Client: A tryptophan on a target helix stands out at this site on pyridoxamine 5'-phosphate oxidase from Actinomycetes. I have a 63-residue minibinder to vary against it.

The target is MDTQQEGMQELRKILDKADIAILTTTNAQGQLVSRPLAVHGKDFDGDLWFFTEDPSPKADEIRANPQVNVSISTGKGYLSIAGTASLTRDQAKIDELWGPTVSAWFENGRDDPAVALIKVDADTAEYWSMDAPRVVSAIKMVKGLVTGSKPDSGKNEVIDL

The starting binder is DEREEEFLRLLREFVRALRRSGGDPEEVLRIMEEIYREYSKKYPEEELEELLRAFRILAVIPF

Co-folded model of the target and the binder:
């Protein structure tokens, strides 16, 4: 099993425990701003998905500057994901990810024109694992490159997505 | 099924309460405790934990 497959497995373990992620965008003043969003999709394949209202300040910010960070903290570890965000109303994807919590918020249902998805196409992902009590592991993923290297005293590797 | 329908109904009741209260923490907590007390009479702990997780998400997330 190569380093990219090992890193993806560790990343998925952390994502499996995540309910909430912090999405960071750049506002019109050039400041980095963050808010919590619900994590959707357990089979991470390089994309992260978040339901949102559109229009909204975060949707406008993403359209103006699509470079974002997604940060996650769990009992299994931490993630920092740099990526490119976009807004979509792809009905097939909305239907796939639709569930009770989202349905409760959007009372008019999945066809409500305010319903949108933020797609974050991950470019690099770095994780720190809590499964090794003495060692904090980190893996970076660089899209389009294989950069699997092992840390000297811990794990801090980059995984291509 | 009837359990899934009640789960969604409770979530929607909670969202409406959040909106009415403007997110007042004391009112939100009171509503959560009321719903939890009633639901705990009918359902096992796993389903209760699922409900509480959903409440926390709905209370925190600015969709």
């Amino acid at each position: 099993m190569d380093t990219q497959q090992e890193g993806m497995q560790e990343l998925r373990k952390i994502l499996d425990k995540a309910d909430i992620a912090i999405l960071t965008t750049t506002n019109a003043q050039g400041q980095l701003v963050s808010r919590p969003l619900a994590v959707h999709g357990k089979d991470f394949d390089g994309d992260l998905w978040f339901f949102t209202e559109d229009p909204s300040p975060k949707a406008d910010e993403i359209r103006a500057n699509p470079q974002v960070n997604v940060s996650i903290s769990t009992g299994k570890g931490y993630l920092s994901i740099a990526g490119t965000a976009s807004l979509t109303r792809d009905q097939a994807k909305i239907d796939e990810l639709w569930g009770p919590t989202v349905s409760a918020w959007f009372e008019n249902g999945r066809d409500d024109p305010a319903v949108a998805l933020i797609k974050v196409d991950a470019d690099t992902a770095e994780y720190w694992s809590m499964d090794a009590p003495r060692v904090v592991s980190a893996i970076k993923m660089v899209k389009g490159l294989v950069t699997g290297s092992k840390p000297d005293s811990g794990k801090n590797e980059v995984i291509d997505l | 099924d009837e359990r899934e329908e009640e789960f969604l109904r409770l979530l929607r009741e909670f969202v409406r309460a959040l909106r009415r209260s403007g997110g007042d923490p004391e009112e939100v907590l009171r509503i959560m405790e009321e719903i939890y007390r009633e639901y705990s009479k009918k359902y096992p702990e796993e389903e209760l934990e699922e409900l509480l997780r959903a409440f926390r998400i709905l209370a925190v997330i600015p969709f």

Consultant: That is target Trp105. The binder's first helix lies along target Pro100 to Glu107, while its third helix and tail reach toward target Asp19, Pro36 and Phe51. All structures and binding outcomes here are computed, not measured.

Client: In the first trial, would p.Leu18Ile/p.Arg19Lys change how the binder holds the target?

Consultant: Yes, it is predicted to bind more strongly, and becomes the current lead. Binder Lys19 keeps the arginine's packing on target Trp105 and its hydrogen bond to that backbone. Position 18 makes no steady contact either way, so the contacts leave the gain unexplained.

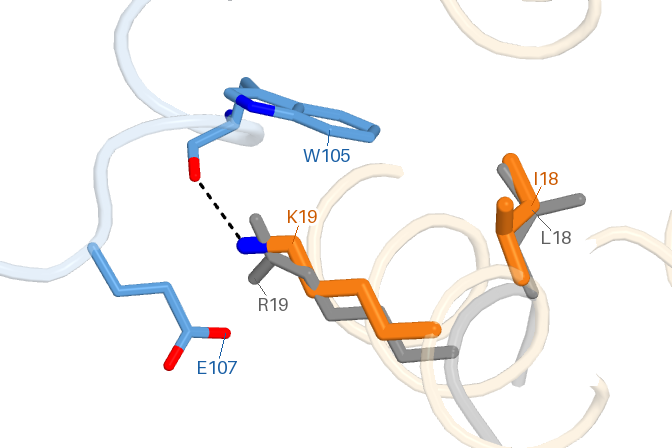
Binder p.Leu18Ile/p.Arg19Lys near target Trp105 and Glu107, with old side chains gray, new ones orange and target residues blue. Throughout, dashed lines are the polar contacts of just the one model drawn; only those that persist from model to model count as bonds in the text.

Client: What does p.Arg12Pro/p.Val60Asn do to affinity?

Consultant: It lowers predicted affinity sharply, leaving no reliable bound model. Binder Arg12 hydrogen-bonds to target Ser103 and rests on Ala104, while binder Val60 grazes target Pro36. Proline may disrupt the first helix, but either substitution could be responsible.

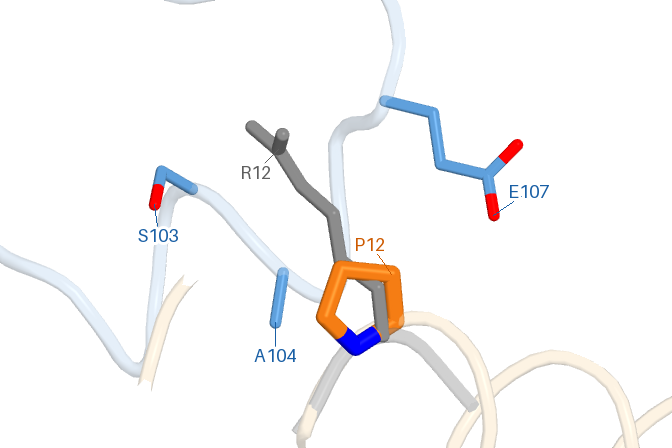
Binder p.Arg12Pro near target Ser103, Ala104 and Glu107.

Client: Does p.Arg12Lys/p.Ala59Ile make it bind better?

Consultant: No, it is predicted to bind worse. Binder Lys12 still meets target Ala104 but loses the hydrogen bond to Ser103, perhaps for want of arginine's reach. Binder position 59 has no steady contact, though its effect cannot be separated.

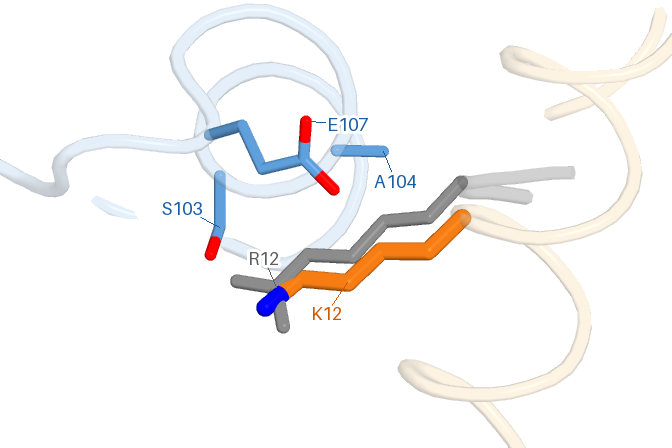
Binder p.Arg12Lys beside target Ser103, Ala104 and Glu107.

Client: In your view, does p.Arg53Tyr/p.Arg56Glu/p.Phe63Val help it stick?

Consultant: No, predicted binding is much worse, with no credible placement. Binder Arg53 and Arg56 form salt bridges with target Asp19; these substitutions remove them and introduce a potentially repelling acid. Valine also replaces the binder ring lying against target Phe51 and Trp105, so the cause is uncertain.

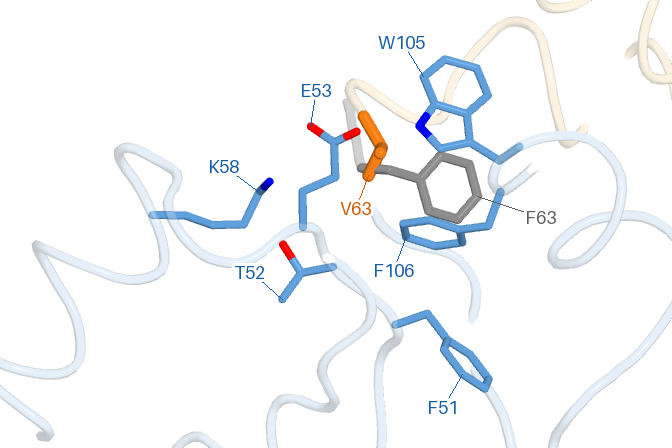
Binder p.Phe63Val near target Phe51, Lys58, Trp105 and Phe106.

Client: With p.Arg16Ala/p.Pro62Ile, would you call it stronger or weaker?

Consultant: Neither; the prediction is comparable, so the current lead stays. Binder Ala16 gives up the salt bridge to target Glu107. Binder Ile62 keeps proline's contact with target Arg35, adds Lys58 and hydrogen-bonds backbone to backbone with Pro36, which proline, lacking an amide hydrogen, cannot do as a donor. Loss and gain may cancel.

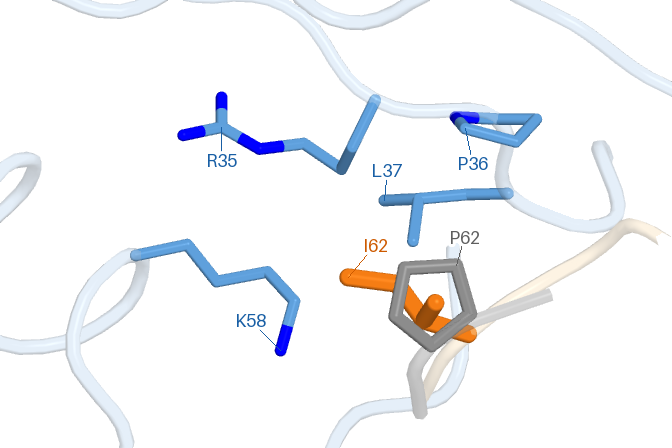
Binder p.Pro62Ile near target Arg35, Pro36 and Lys58.

Client: Would p.Leu8Phe/p.Arg53Gln make any difference?

Consultant: Yes, predicted binding is far weaker, and no dependable complex emerges. Binder Leu8 nestles against target Pro100, Ser103 and Ala104, where a rigid ring might not fit. Neutral glutamine also cannot replace binder Arg53's salt bridge to target Asp19.

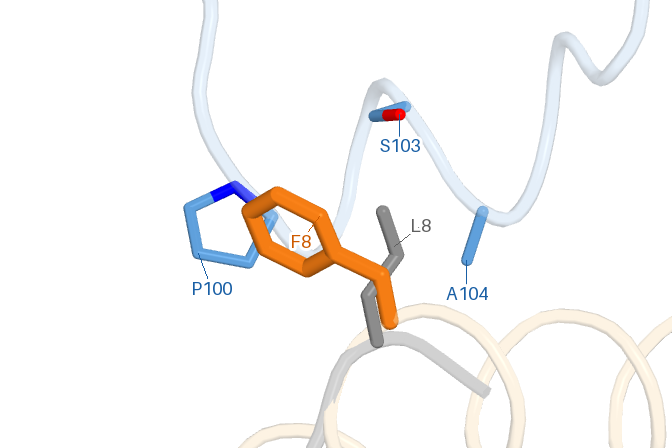
Binder p.Leu8Phe near target Pro100, Ser103 and Ala104.

Client: How does p.Val15His/p.Arg16Lys affect affinity?

Consultant: Predicted affinity drops steeply, without a trustworthy binding arrangement. Binder Val15 sits against target Ala104 and Trp105, where a larger, polar histidine may crowd. Lysine keeps the charge that binder Arg16 offers target Glu107, so I suspect histidine, though it is not tried alone.

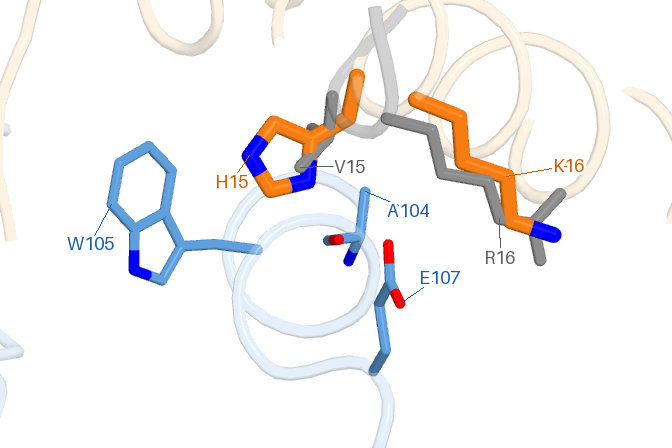
Binder p.Val15His/p.Arg16Lys near target Ala104, Trp105 and Glu107.

Client: Does p.Ile61Met improve binding?

Consultant: Yes, predicted binding goes up, making this the current lead. Binder Ile61 lies on target Ile20, Pro36 and Leu37, whereas methionine reaches Trp105 and Phe106. Its flexible, sulfur-containing chain plausibly suits those aromatic rings. Binder Val60 picks up target Ile20 and Leu37, binder Ile18 meets target Trp105, and binder Pro62 leaves target Arg35 and Pro36.

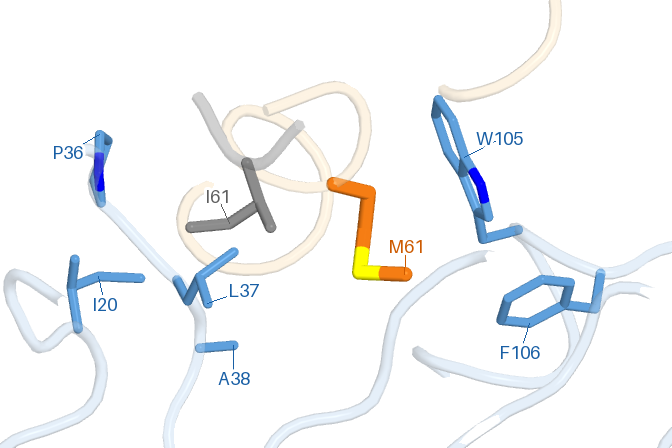
Binder p.Ile61Met among target Ile20, Pro36, Leu37, Trp105 and Phe106.

Client: Would you say p.Val15Ala/p.Glu26Arg/p.Pro62Ser makes it stick better?

Consultant: Yes, predicted binding improves, and all three substitutions enter the current lead. Binder Ala15 keeps target Trp105 but lets go of Ala104. Binder Ser62 touches target Trp105, as proline now does, and position 26 has no steady contact. Binder Leu11 gains target Thr101, so a smaller residue 15 may let the helix settle, but no substitution earns individual credit.

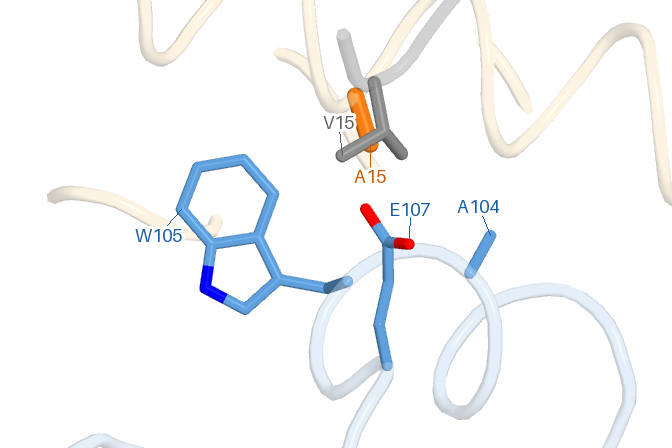
Binder p.Val15Ala beside target Ala104, Trp105 and Glu107.

Client: Is the binder stronger or weaker with p.Val60Ala?

Consultant: Weaker, by prediction. Binder Val60 covers target Pro36 and Leu37, while alanine retains only Leu37. A lone methyl group probably fills this nonpolar patch too poorly.

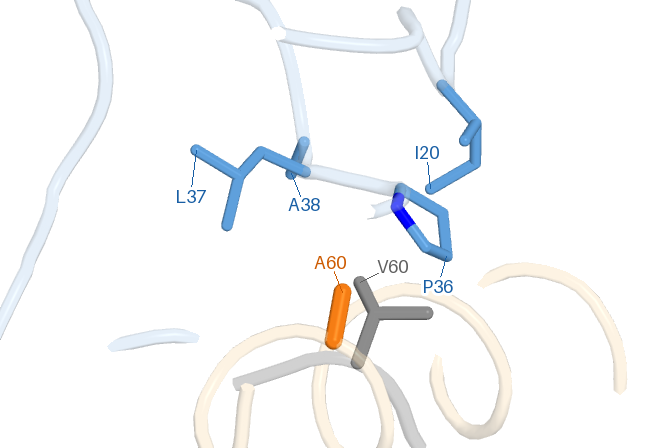
Binder p.Val60Ala near target Ile20, Pro36, Leu37 and Ala38.

Client: Would p.Glu5Arg leave it binding any differently?

Consultant: No, the prediction is essentially unchanged, and the substitution is not kept. Neither side chain steadily touches the target, which may explain why reversing the charge matters so little.

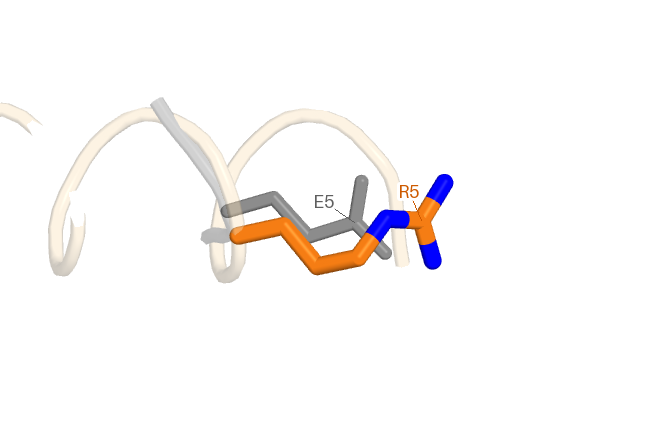
Binder p.Glu5Arg, with no target residue close enough to draw.

Client: What happens to affinity with p.Met61Trp?

Consultant: It falls in the prediction. Binder Trp61 keeps target Trp105 and Phe106 and adds Phe51 and Thr52. However, binder Ser62 leaves target Trp105, and binder Phe63 loses both target Arg35 and its backbone hydrogen bond to target Lys58. The bulky ring seems to gain contact by displacing the tail.

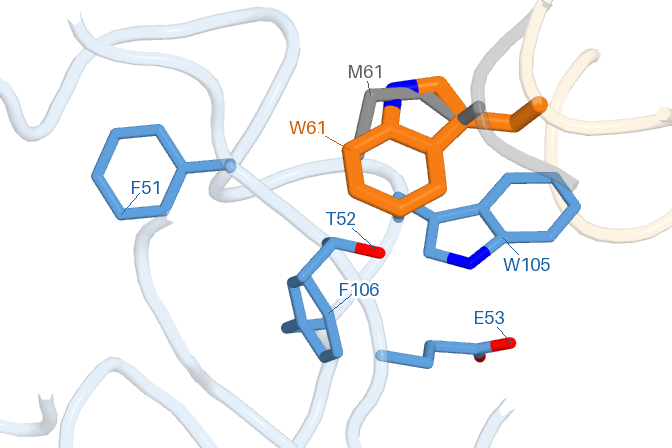
Binder p.Met61Trp among target Phe51, Thr52, Trp105 and Phe106.

Client: Does p.Leu8Ala/p.Arg56Ile bind better?

Consultant: No, it is expected to bind worse. Binder Ala8 no longer reaches target Pro100, and binder Ile56 trades the salt bridge with target Asp19 for nonpolar contact with Ile20. Either loss could matter.

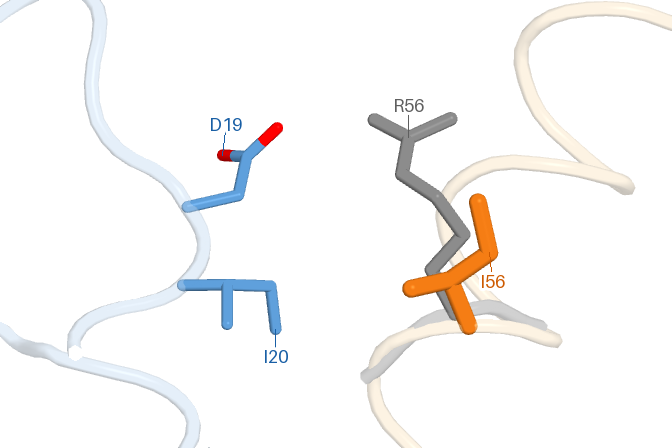
Binder p.Arg56Ile beside target Asp19 and Ile20.

Client: As you see it, does p.Asp1Ser/p.Glu34Arg tighten the grip?

Consultant: Yes, predicted binding improves, and this becomes the current lead. Neither binder position has steady target contact before or after. The binder becomes less negative, which might help, but the contacts offer no explanation.

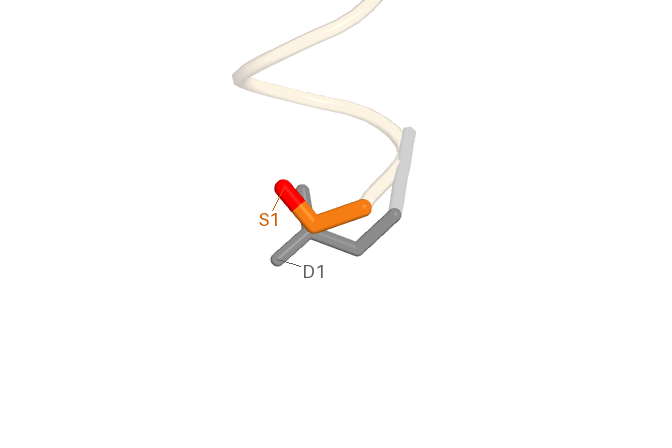
Binder p.Asp1Ser, with no target residue near enough to show.

Client: Would p.Leu8His/p.Ile18Met/p.Val60Phe give a stronger or weaker binder?

Consultant: A much weaker one, the prediction says. Binder His8 keeps target Pro100 but loses Ala104, and binder Met18 stays on target Trp105. Binder Phe60 retains target Pro36 and Leu37, adding Ile20 and a backbone hydrogen bond with Ala38. Histidine may be too polar or phenylalanine too large; the added contacts do not rescue the combination.

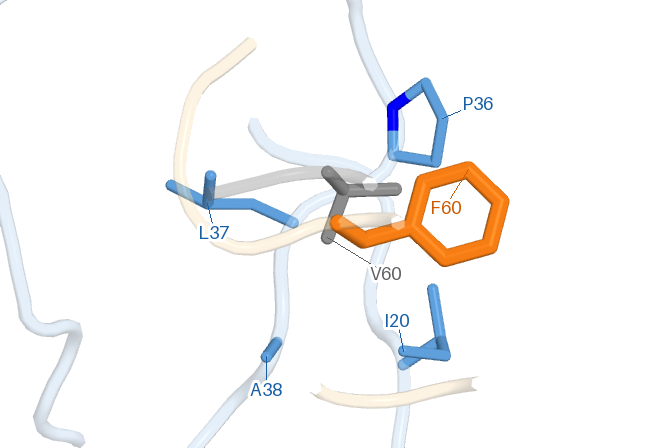
Binder p.Val60Phe near target Ile20, Pro36, Leu37 and Ala38.

Client: Would p.Val60Leu/p.Met61Gln alter binding?

Consultant: Yes, it is predicted to be far weaker. Binder Leu60 adds target Ile20 to valine's contacts. Binder Gln61 keeps target Trp105 and hydrogen-bonds to the Phe51 backbone, but loses Phe106. A polar amide may be costly among aromatic rings, although leucine could contribute.

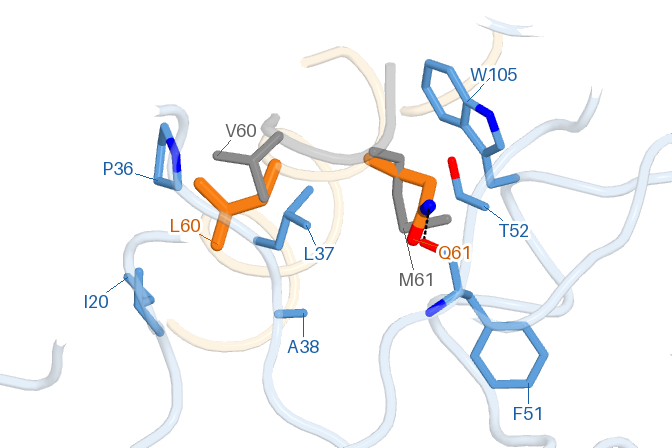
Binder p.Val60Leu/p.Met61Gln near target Ile20, Pro36, Leu37, Phe51 and Trp105.

Client: What does p.Pro44Gly/p.Phe63Gln do to affinity?

Consultant: It raises predicted affinity, giving a new current lead. Binder Phe63 by now rests on target Arg35 and Pro36, and glutamine preserves that along with the backbone hydrogen bond to target Lys58, so a ring appears unnecessary. Binder loop position 44 makes no steady contact. The contacts do not account for the gain.

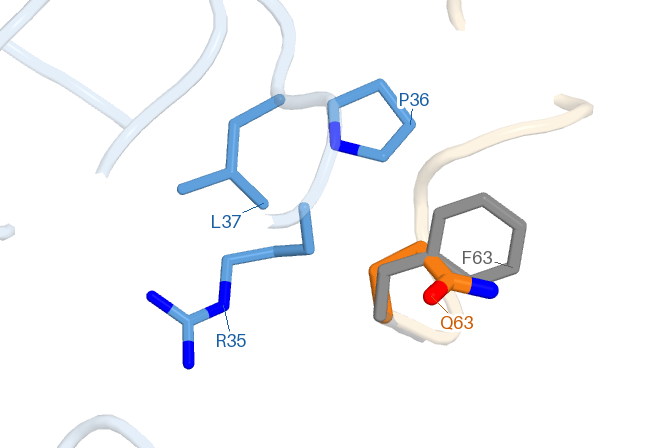
Binder p.Phe63Gln near target Arg35, Pro36 and Leu37.

Client: Is binding better with p.Arg12Lys/p.Leu51Phe/p.Val60Ala?

Consultant: No, it is predicted to be much worse, although the contacts look alike. Binder Lys12 still meets target Ala104, binder Ala60 still touches target Pro36 and Leu37, and position 51 has no steady contact. Alanine's earlier cost suggests it contributes, but the size of the drop is unexplained.

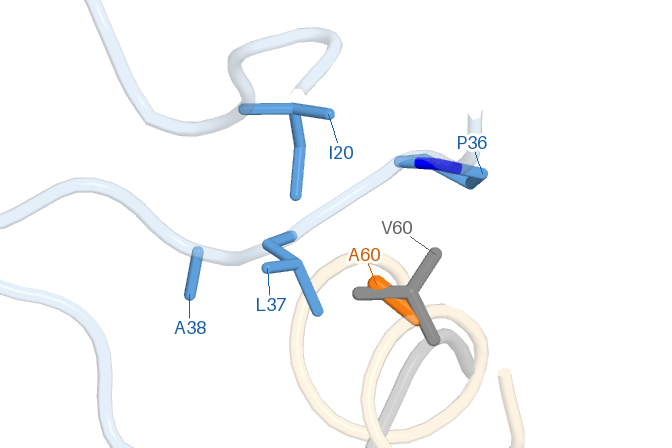
Binder p.Val60Ala beside target Ile20, Pro36, Leu37 and Ala38.

Client: In your judgment, does p.Phe7Arg/p.Ala54Gly help it stick?

Consultant: No, predicted binding worsens. Binder Phe7 has no steady contact by now, and arginine merely brushes target Pro100 and Thr101. Binder Gly54 loses most of alanine's contact with target Thr101, and binder Leu11 leaves that residue too. Glycine may also loosen the third helix.

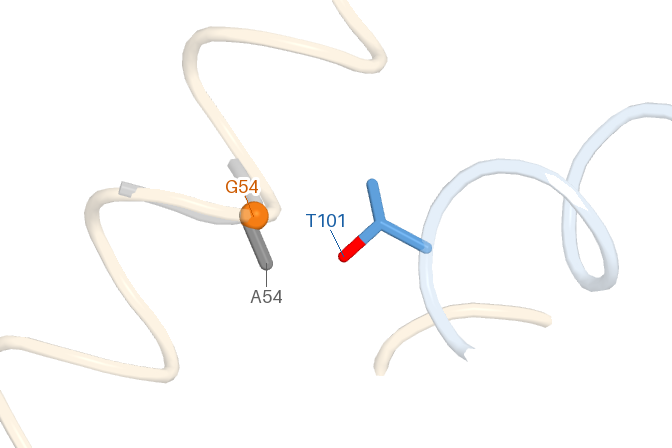
Binder p.Ala54Gly beside target Thr101.

Client: Which design is best overall?

Consultant: The current lead, carrying p.Asp1Ser/p.Val15Ala/p.Leu18Ile/p.Arg19Lys/p.Glu26Arg/p.Glu34Arg/p.Pro44Gly/p.Ile61Met/p.Pro62Ser/p.Phe63Gln. It is predicted to bind far better than the start, with a confidently modelled interface.

Its sequence is SEREEEFLRLLREFARAIKRSGGDPREVLRIMERIYREYSKKYGEEELEELLRAFRILAVMSQ

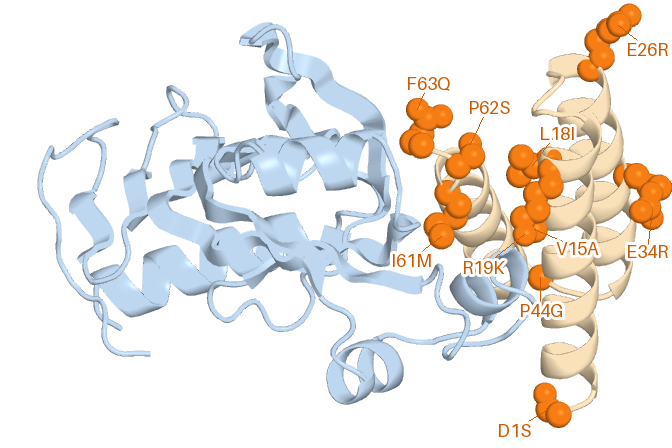
The final complex, with the target pale blue, the binder pale orange and side chains differing from the start as orange spheres.

Client: So what does this target want from a binder?

Consultant: The predictions favor surrounding target Trp105, here with binder Ala15, Ile18, Lys19, Leu58, Met61 and Ser62. The clearest preferences are flexible, nonpolar methionine at binder position 61, reaching target Phe106, and valine over alanine at 60, covering target Pro36 and Leu37.

Less certainly, since those substitutions come in groups, they favor binder Leu8 and Arg12 at target Ala104, a small residue at 15, Ala54 at target Thr101, and arginines at 53 and 56 facing target Asp19. The binder's tail hydrogen-bonds to target Lys58 through its backbone and tolerates polar side chains, while binder Arg16's salt bridge to target Glu107 may be replaceable.

They disfavor tryptophan at binder position 61 and, more tentatively, glutamine there, rings at 8, 15 or 60, and proline or glycine within the contacting helices. Extra contacts alone do not ensure better predicted binding.